Researcher: The target is a bacterial hydroxymethylglutaryl-CoA reductase.

Target sequence: MVSIPPFLLRRLYVKGSLRRTDDGFEFQLRNQLGSGYARQMLPLKVNGKEVPLEQCSFSVDGQETPFTAVTPERPFTLALNRTTIVKVRGVPLEPGTHKVAMGFVVQGFGALSFDFTDVVS

Starting nanobody, numbered sequentially along the chain: EVQLVESGGGLVQPGRSLTLSCAASGFTASLVIMGWYRQAPGKQRELVAAILGGASGYADSVKGRFTISRDNAKNSIYLQMNSLRPEDTALYYCALVEYYITGDTARTYQYWGQGTQVTVSS

Structure prediction before any mutation:
Amino acid sequence: MVSIPPFLLRRLYVKGSLRRTDDGFEFQLRNQLGSGYARQMLPLKVNGKEVPLEQCSFSVDGQETPFTAVTPERPFTLALNRTTIVKVRGVPLEPGTHKVAMGFVVQGFGALSFDFTDVVS
Amino acid sequence: EVQLVESGGGLVQPGRSLTLSCAASGFTASLVIMGWYRQAPGKQRELVAAILGGASGYADSVKGRFTISRDNAKNSIYLQMNSLRPEDTALYYCALVEYYITGDTARTYQYWGQGTQVTVSS
């Protein structure tokens, strides 16, 4: 079975968008790959450590969707050429280089994942 | 039915450039990934560059030196290889993956070209 290469999926991440927030961090995704429906989110990993799903959400135009609200009955889609913010609470990032891994179950494709490394100042 | 026709390989000196071309025909899926693989003698075949939709990606060993592009009107992809090094010597294959999504399942079909040899030597 041929899966989508992780380095293509990595293109979802907007380079330079990883930044600290008051109680955690956030980063941006921009979908230029194609349409798909995520039916489940997998725990995000920061430097190899899992983040509970309940601490993560998507924000599109100020409207938030918790990772836990993404189900086969209520799938989430990244609109083509739209910016989606991923917000993570309760995980402070120190300045420096961090590796973030993101995984999700996409209708028709199964589990897909990618990671990126970027700098937080 | 699906055909991939590669061209552009050859013998070049280090530091020079080559452009590989691959023309694709006979696929019907609207969702396809096209890309370039290479296989050096005694090594495993490795993915070098791929393109899906408006996004392209590269293996770390070629990033900044190689550029993949697509001409949708000709159903063709190209690999511009700059600053070639002896370690880029390999048989380069064009590949295409069709994705057919029906409900909860996907059927995938992968196709390969015949390969075009790139040799970088003094």

Modeller: Every structure and outcome here is a computed prediction, and none comes from a binding experiment.

Researcher: What does L52Y in the binder's CDR2 do?

Modeller: It ranks far worse than the start. Leu52 rests against the target's Ile4 and Leu33, whereas the tyrosine variant cannot be placed reliably. A larger ring with a polar tip may not fit between those greasy side chains.

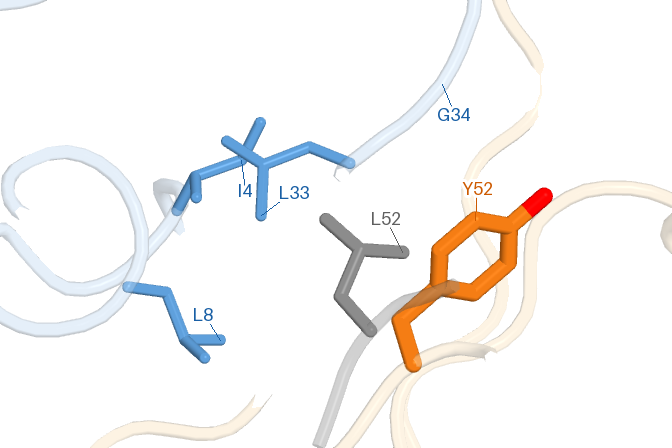
L52Y overlaid on the earlier pose, with the old side chain gray, the new one orange, and target Ile4, Leu8, Leu33 and Gly34 blue. Here and below, any dashes link polar atoms that lie close in one sampled model; the text goes by what most predictions agree on, which may be fewer bonds.

Researcher: What about G53A, S56T, Y99D and A106E together?

Modeller: This step ranks far worse too, with no dependable pose. Beforehand, Gly53 skims target Gln32 and Leu33, and Ser56's backbone hydrogen-bonds to target Arg11. In CDR3, Tyr99 meets target Phe109 and Ala106 meets target Gly108. Putting acids against that uncharged surface could be costly, but no swap is isolated.

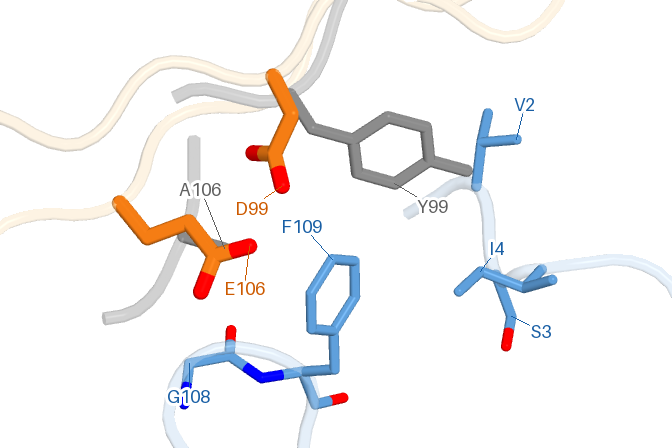
Y99D and A106E overlaid on the earlier pose, near target Val2, Ile4, Gly108 and Phe109.

Researcher: How does L31F in CDR1 fare?

Modeller: It ranks better and becomes the best design so far. Leu31 contacts target Phe109, and Phe31 reaches target Ile4 as well, so the broader ring probably covers this hydrophobic patch more fully. Binder Asp104 also gains a backbone-to-backbone hydrogen bond with target Gly108.

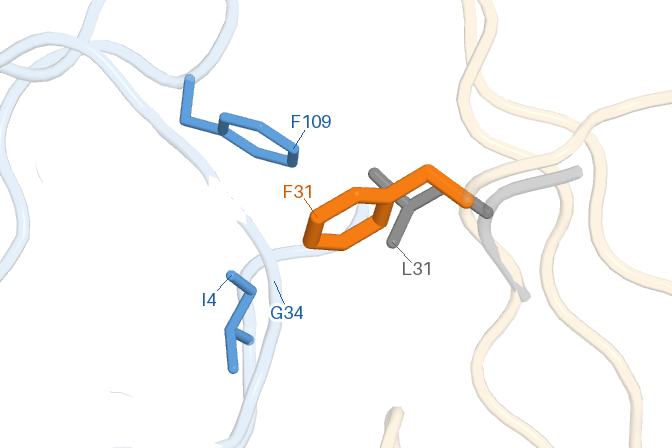
L31F beside target Ile4, Gly34 and Phe109.

Researcher: And A55I in CDR2?

Modeller: The ranking hardly moves, so Ala55 stays. Isoleucine keeps alanine's contacts with target Arg11 and Leu33 and adds Gln32, but binder Gly54 loses its backbone bond to that glutamine. Binder Lys63 also comes near target Arg10, another positive charge. Gains and losses may cancel.

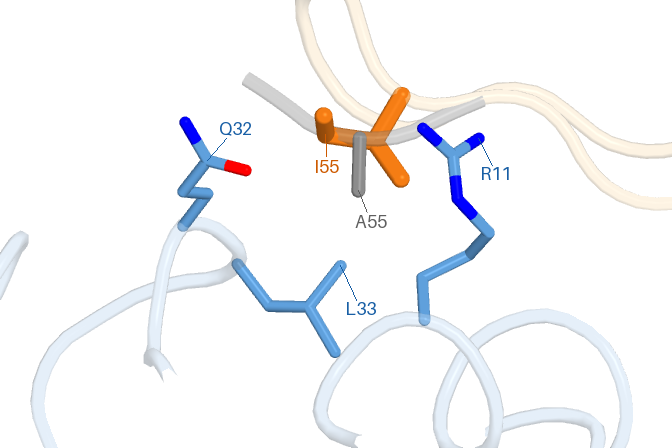
A55I with target Arg11, Gln32 and Leu33.

Researcher: What happens with I33M in CDR1?

Modeller: This swap ranks better and is kept. Ile33 lies against target Ile4 and Leu8, while Met33 lies against Pro5 and Leu8. Its flexible, unbranched chain may let the binder settle more closely: binder Ala106 and Thr108 now reach target Met1, and Thr108 hydrogen-bonds to the backbone of target Val2.

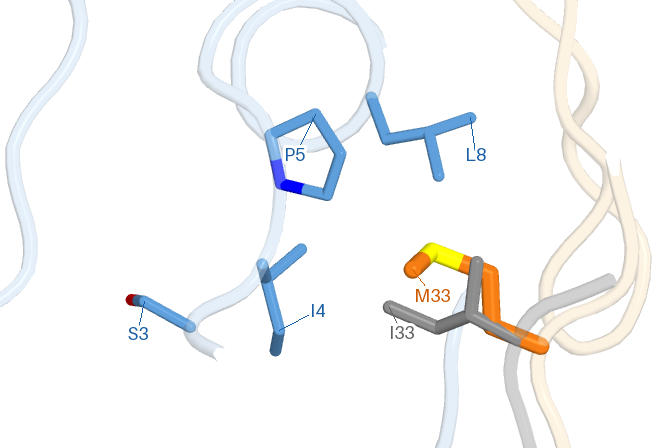
I33M among target Ser3, Ile4, Pro5 and Leu8.

Researcher: Does Y58W in CDR2 change anything?

Modeller: It ranks about level with the best design so far and is left out. Tyr58 only grazes target Phe7, and tryptophan merely brushes Phe7 and Arg11. The bigger ring seems to find little to hold.

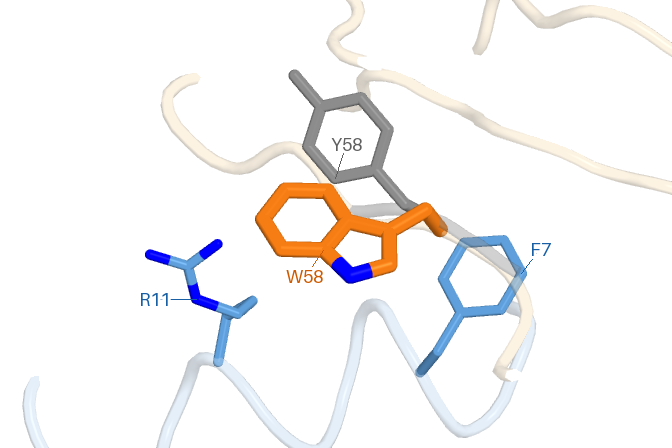
Y58W near target Phe7 and Arg11.

Researcher: How about G53D, Y58R, D104A and A106D?

Modeller: Together they rank worse. Asp53 loses glycine's faint contacts, and Arg58 still just skims target Phe7. Replacing Asp104 removes a salt bridge to target Arg39 and a backbone bond to target Gly108. Position 106 trades target Met1 for Gln107, though it still bonds to Gly108. The pose shifts, adding packing elsewhere but costing CDR2 contacts with target Ile4, Gln32 and Leu33. Any of these losses could contribute.

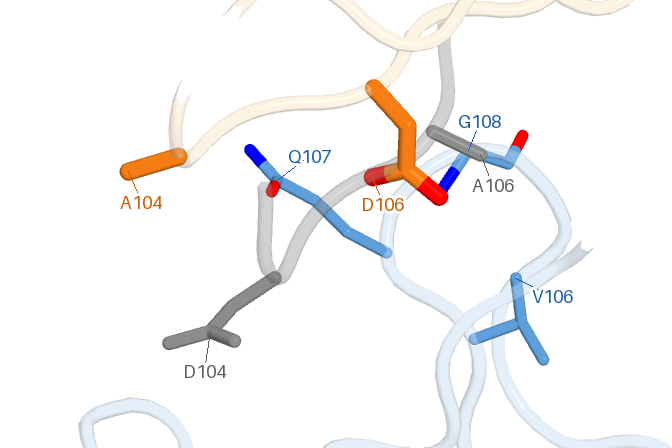
A106D and D104A near target Val106, Gln107 and Gly108, with the old binder overlaid on the new pose.

Researcher: And Y58E, T105R, A106V and T108S?

Modeller: That combination ranks better, and all four carry forward. Val106 gives up alanine's backbone bond to target Gly108 but nestles against target Met1, Gly108 and Phe109. Ser108 preserves threonine's contacts, Glu58 remains marginal, and Arg105 loses threonine's light touch on target Gly108.

Elsewhere, binder Asp60 gains a salt bridge to target Arg10, while binder Phe31 and Ala59 reach target Gly34 and Phe7, respectively. Binder Asp104 loses its salt bridge, and Ile101 eases off target Phe109. Valine's added hydrophobic surface plausibly helps, but the credit belongs to the group.

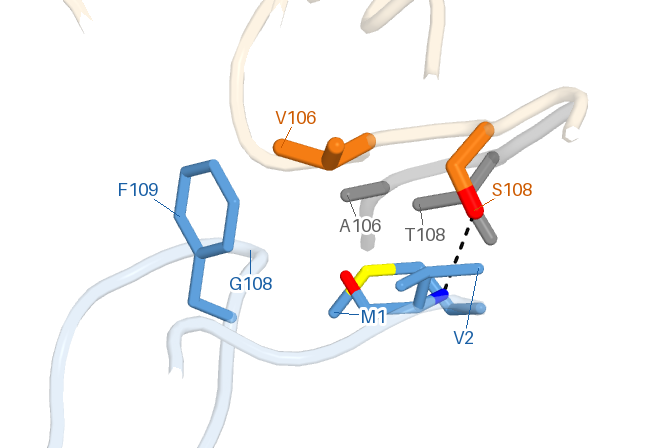
A106V and T108S with target Met1, Val2, Gly108 and Phe109.

Researcher: What does G54A do in CDR2?

Modeller: It ranks about the same, so glycine stays. Both residues bond backbone to backbone with target Gln32, an interaction that needs no side chain.

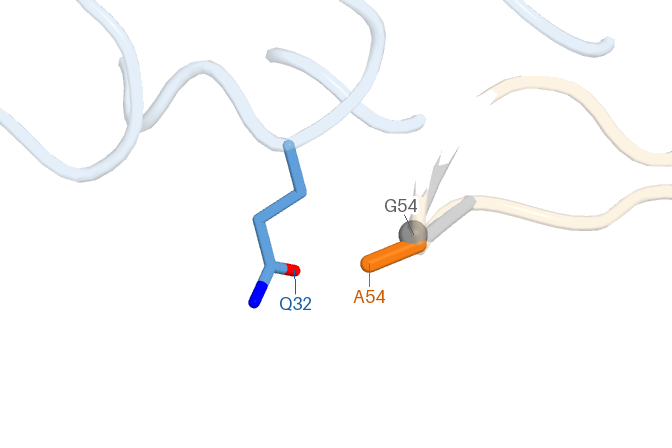
G54A beside target Gln32.

Researcher: And D104Y in CDR3?

Modeller: The ranking is essentially unchanged, and Asp104 remains. Tyrosine keeps the contact with target Gln107 but loses the backbone bond to target Gly108, suggesting that neither that bond nor the charge is essential here.

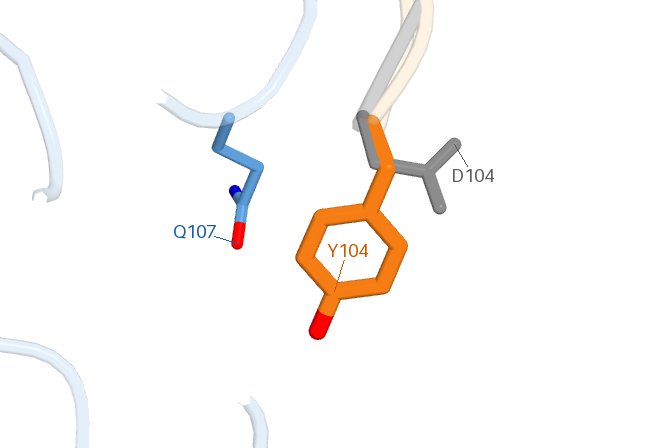
D104Y beside target Gln107.

Researcher: What comes of A50F, S56Q, E58L and Y99F?

Modeller: They rank far worse. In the best design so far, Tyr99 contacts target Met1, Ile4 and Phe109 and hydrogen-bonds to the backbone of target Val2. Phenylalanine, lacking the hydroxyl, retains only Phe109. Phe50 keeps alanine's contact with target Phe7 but loses Leu8, while positions 56 and 58 interact as before. Binder Asp60's salt bridge also disappears. The missing hydroxyl and the bulk at 50 are both plausible causes.

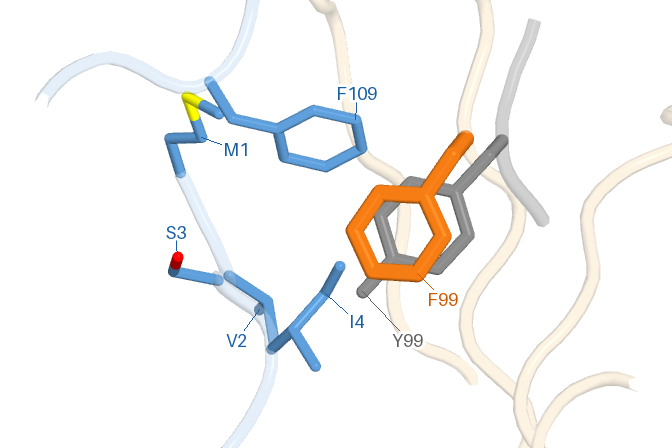
Y99F with target Met1, Val2, Ile4 and Phe109.

Researcher: What about A55Q, E58Y, Y99L and D104L?

Modeller: This step also ranks far worse. Gln55 adds hydrogen bonds to target Arg11 and Gln32, Tyr58 stays peripheral, and Leu104 leaves target Gln107 and Gly108 for Tyr37 and Pro75. Leu99 holds only target Phe109, and the binder loses Gly54's backbone bond and Asp60's salt bridge. The new bonds apparently cannot compensate. Losing Tyr99 is again suspect, though never tested alone.

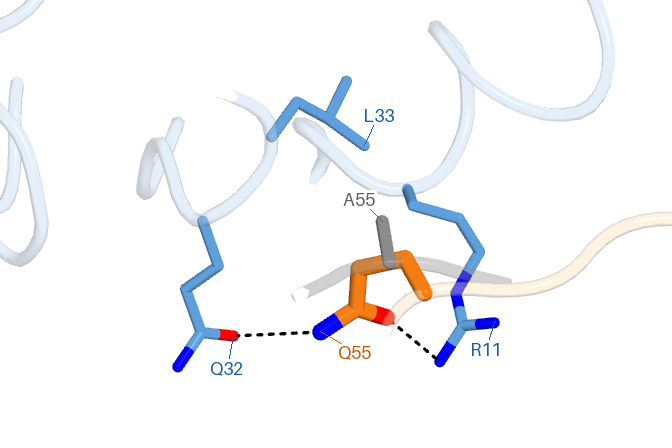
A55Q with target Arg11, Gln32 and Leu33.

Researcher: How does G57D in CDR2 compare?

Modeller: It ranks roughly level and is not adopted. Aspartate turns glycine's glancing contacts with target Phe7 and Arg11 into closer packing, but binder Met33 and Ala50 lose target Leu8. That may be an even trade.

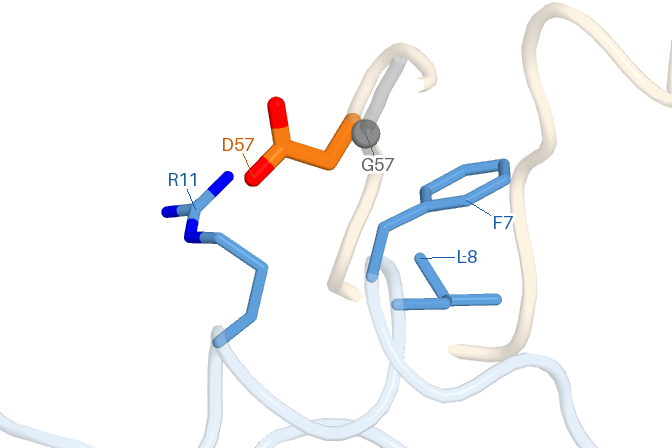
G57D near target Phe7, Leu8 and Arg11.

Researcher: And L52I?

Modeller: There is no real change in rank, so Leu52 stays. Isoleucine keeps target Leu33 and exchanges Ile4 for Leu8. Considering tyrosine's result, this site seems to suit a medium-sized aliphatic side chain, with some freedom in branching.

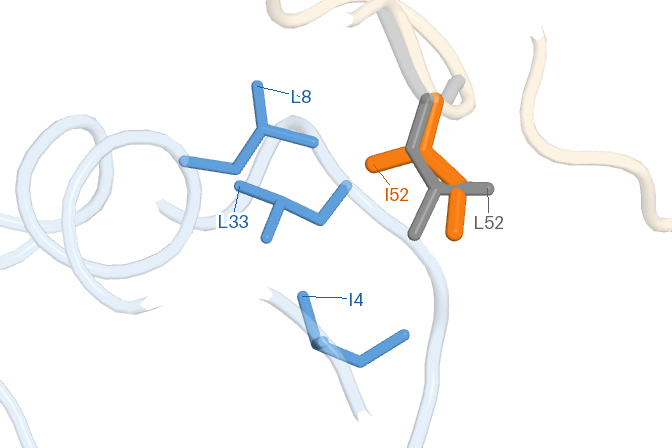
L52I among target Ile4, Leu8 and Leu33.

Researcher: What do M33I, V97A, I101W and G103K do together?

Modeller: They rank far worse. Previously marginal positions gain contacts: Trp101 with target Ser35, Gly36, Val106 and Phe109, and Lys103 with target Tyr37 and Pro75. However, Ile33 loses target Pro5 and Leu8, the shorter Ala97 loses target Val2, and binder Asp60's salt bridge breaks. Extra contacts at the edge seem a poor substitute for the established ones, although the swaps cannot be separated.

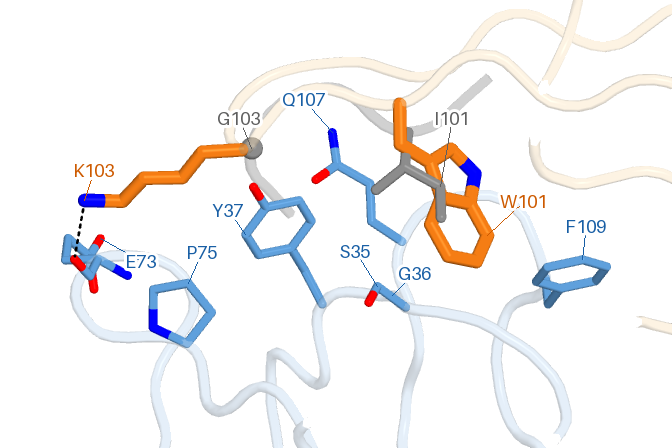
I101W and G103K near target Ser35, Tyr37, Pro75 and Phe109, with the old binder overlaid on the new pose.

Researcher: What about S108L in CDR3?

Modeller: It ranks worse. Ser108 sits against target Met1 and Val2 and hydrogen-bonds to Val2's backbone, whereas leucine only brushes Met1. Binder Val97 and Val106 lose packing on this segment, and Tyr99 loses its hydrogen bond there. A bulkier side chain without a hydroxyl probably unsettles the target's N-terminus.

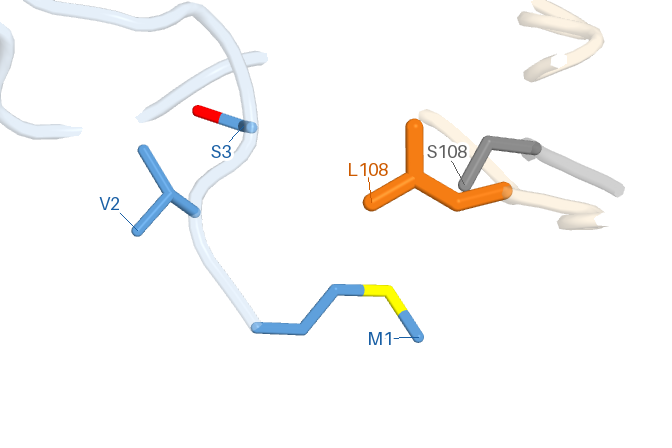
S108L beside target Met1, Val2 and Ser3.

Researcher: Which design is best overall?

Modeller: The one carrying L31F, I33M, Y58E, T105R, A106V and T108S. It ranks far better than the start, and its interface is predicted with confidence.

Final sequence: EVQLVESGGGLVQPGRSLTLSCAASGFTASFVMMGWYRQAPGKQRELVAAILGGASGEADSVKGRFTISRDNAKNSIYLQMNSLRPEDTALYYCALVEYYITGDRVRSYQYWGQGTQVTVSS

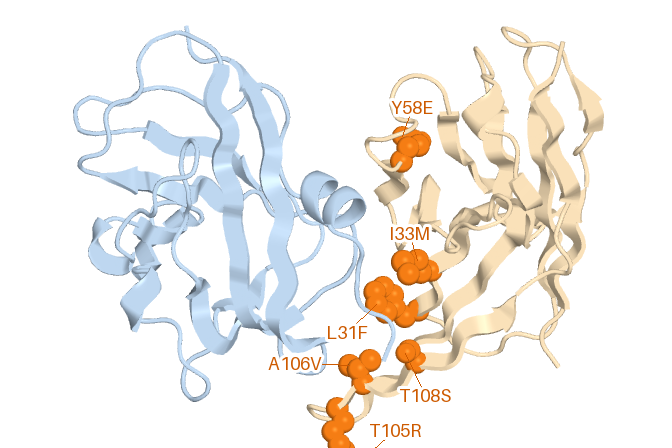
The final complex, with the target pale blue, the binder pale orange, and side chains that differ from the start as orange spheres.

Researcher: What does this target want from a binder?

Modeller: The predictions favor well-fitted hydrophobic side chains over the target's Ile4, Pro5, Phe7, Leu8, Leu33 and Phe109. On the binder, aromatic Phe31 and flexible Met33 have the clearest support, each from a single swap. Position 52 suits leucine or isoleucine.

At the target's N-terminus, they favor a small hydroxyl-bearing residue at binder position 108. Tyr99, Val97 and Val106 also appear to carry this part of the interface, though their evidence comes from combined swaps. The favored design also keeps backbone bonds from binder Gly54 and Ser56 to target Gln32 and Arg11, respectively, and pairs binder Asp60 with target Arg10.

The predictions argue against tyrosine at binder position 52 and leucine at 108 and, less directly, against replacing Tyr99 or enlarging Ala50. Added bulk alone at 54, 55, 57, 58 or 104 brings no clear gain, so avoid chasing new contacts at the expense of those already holding the target.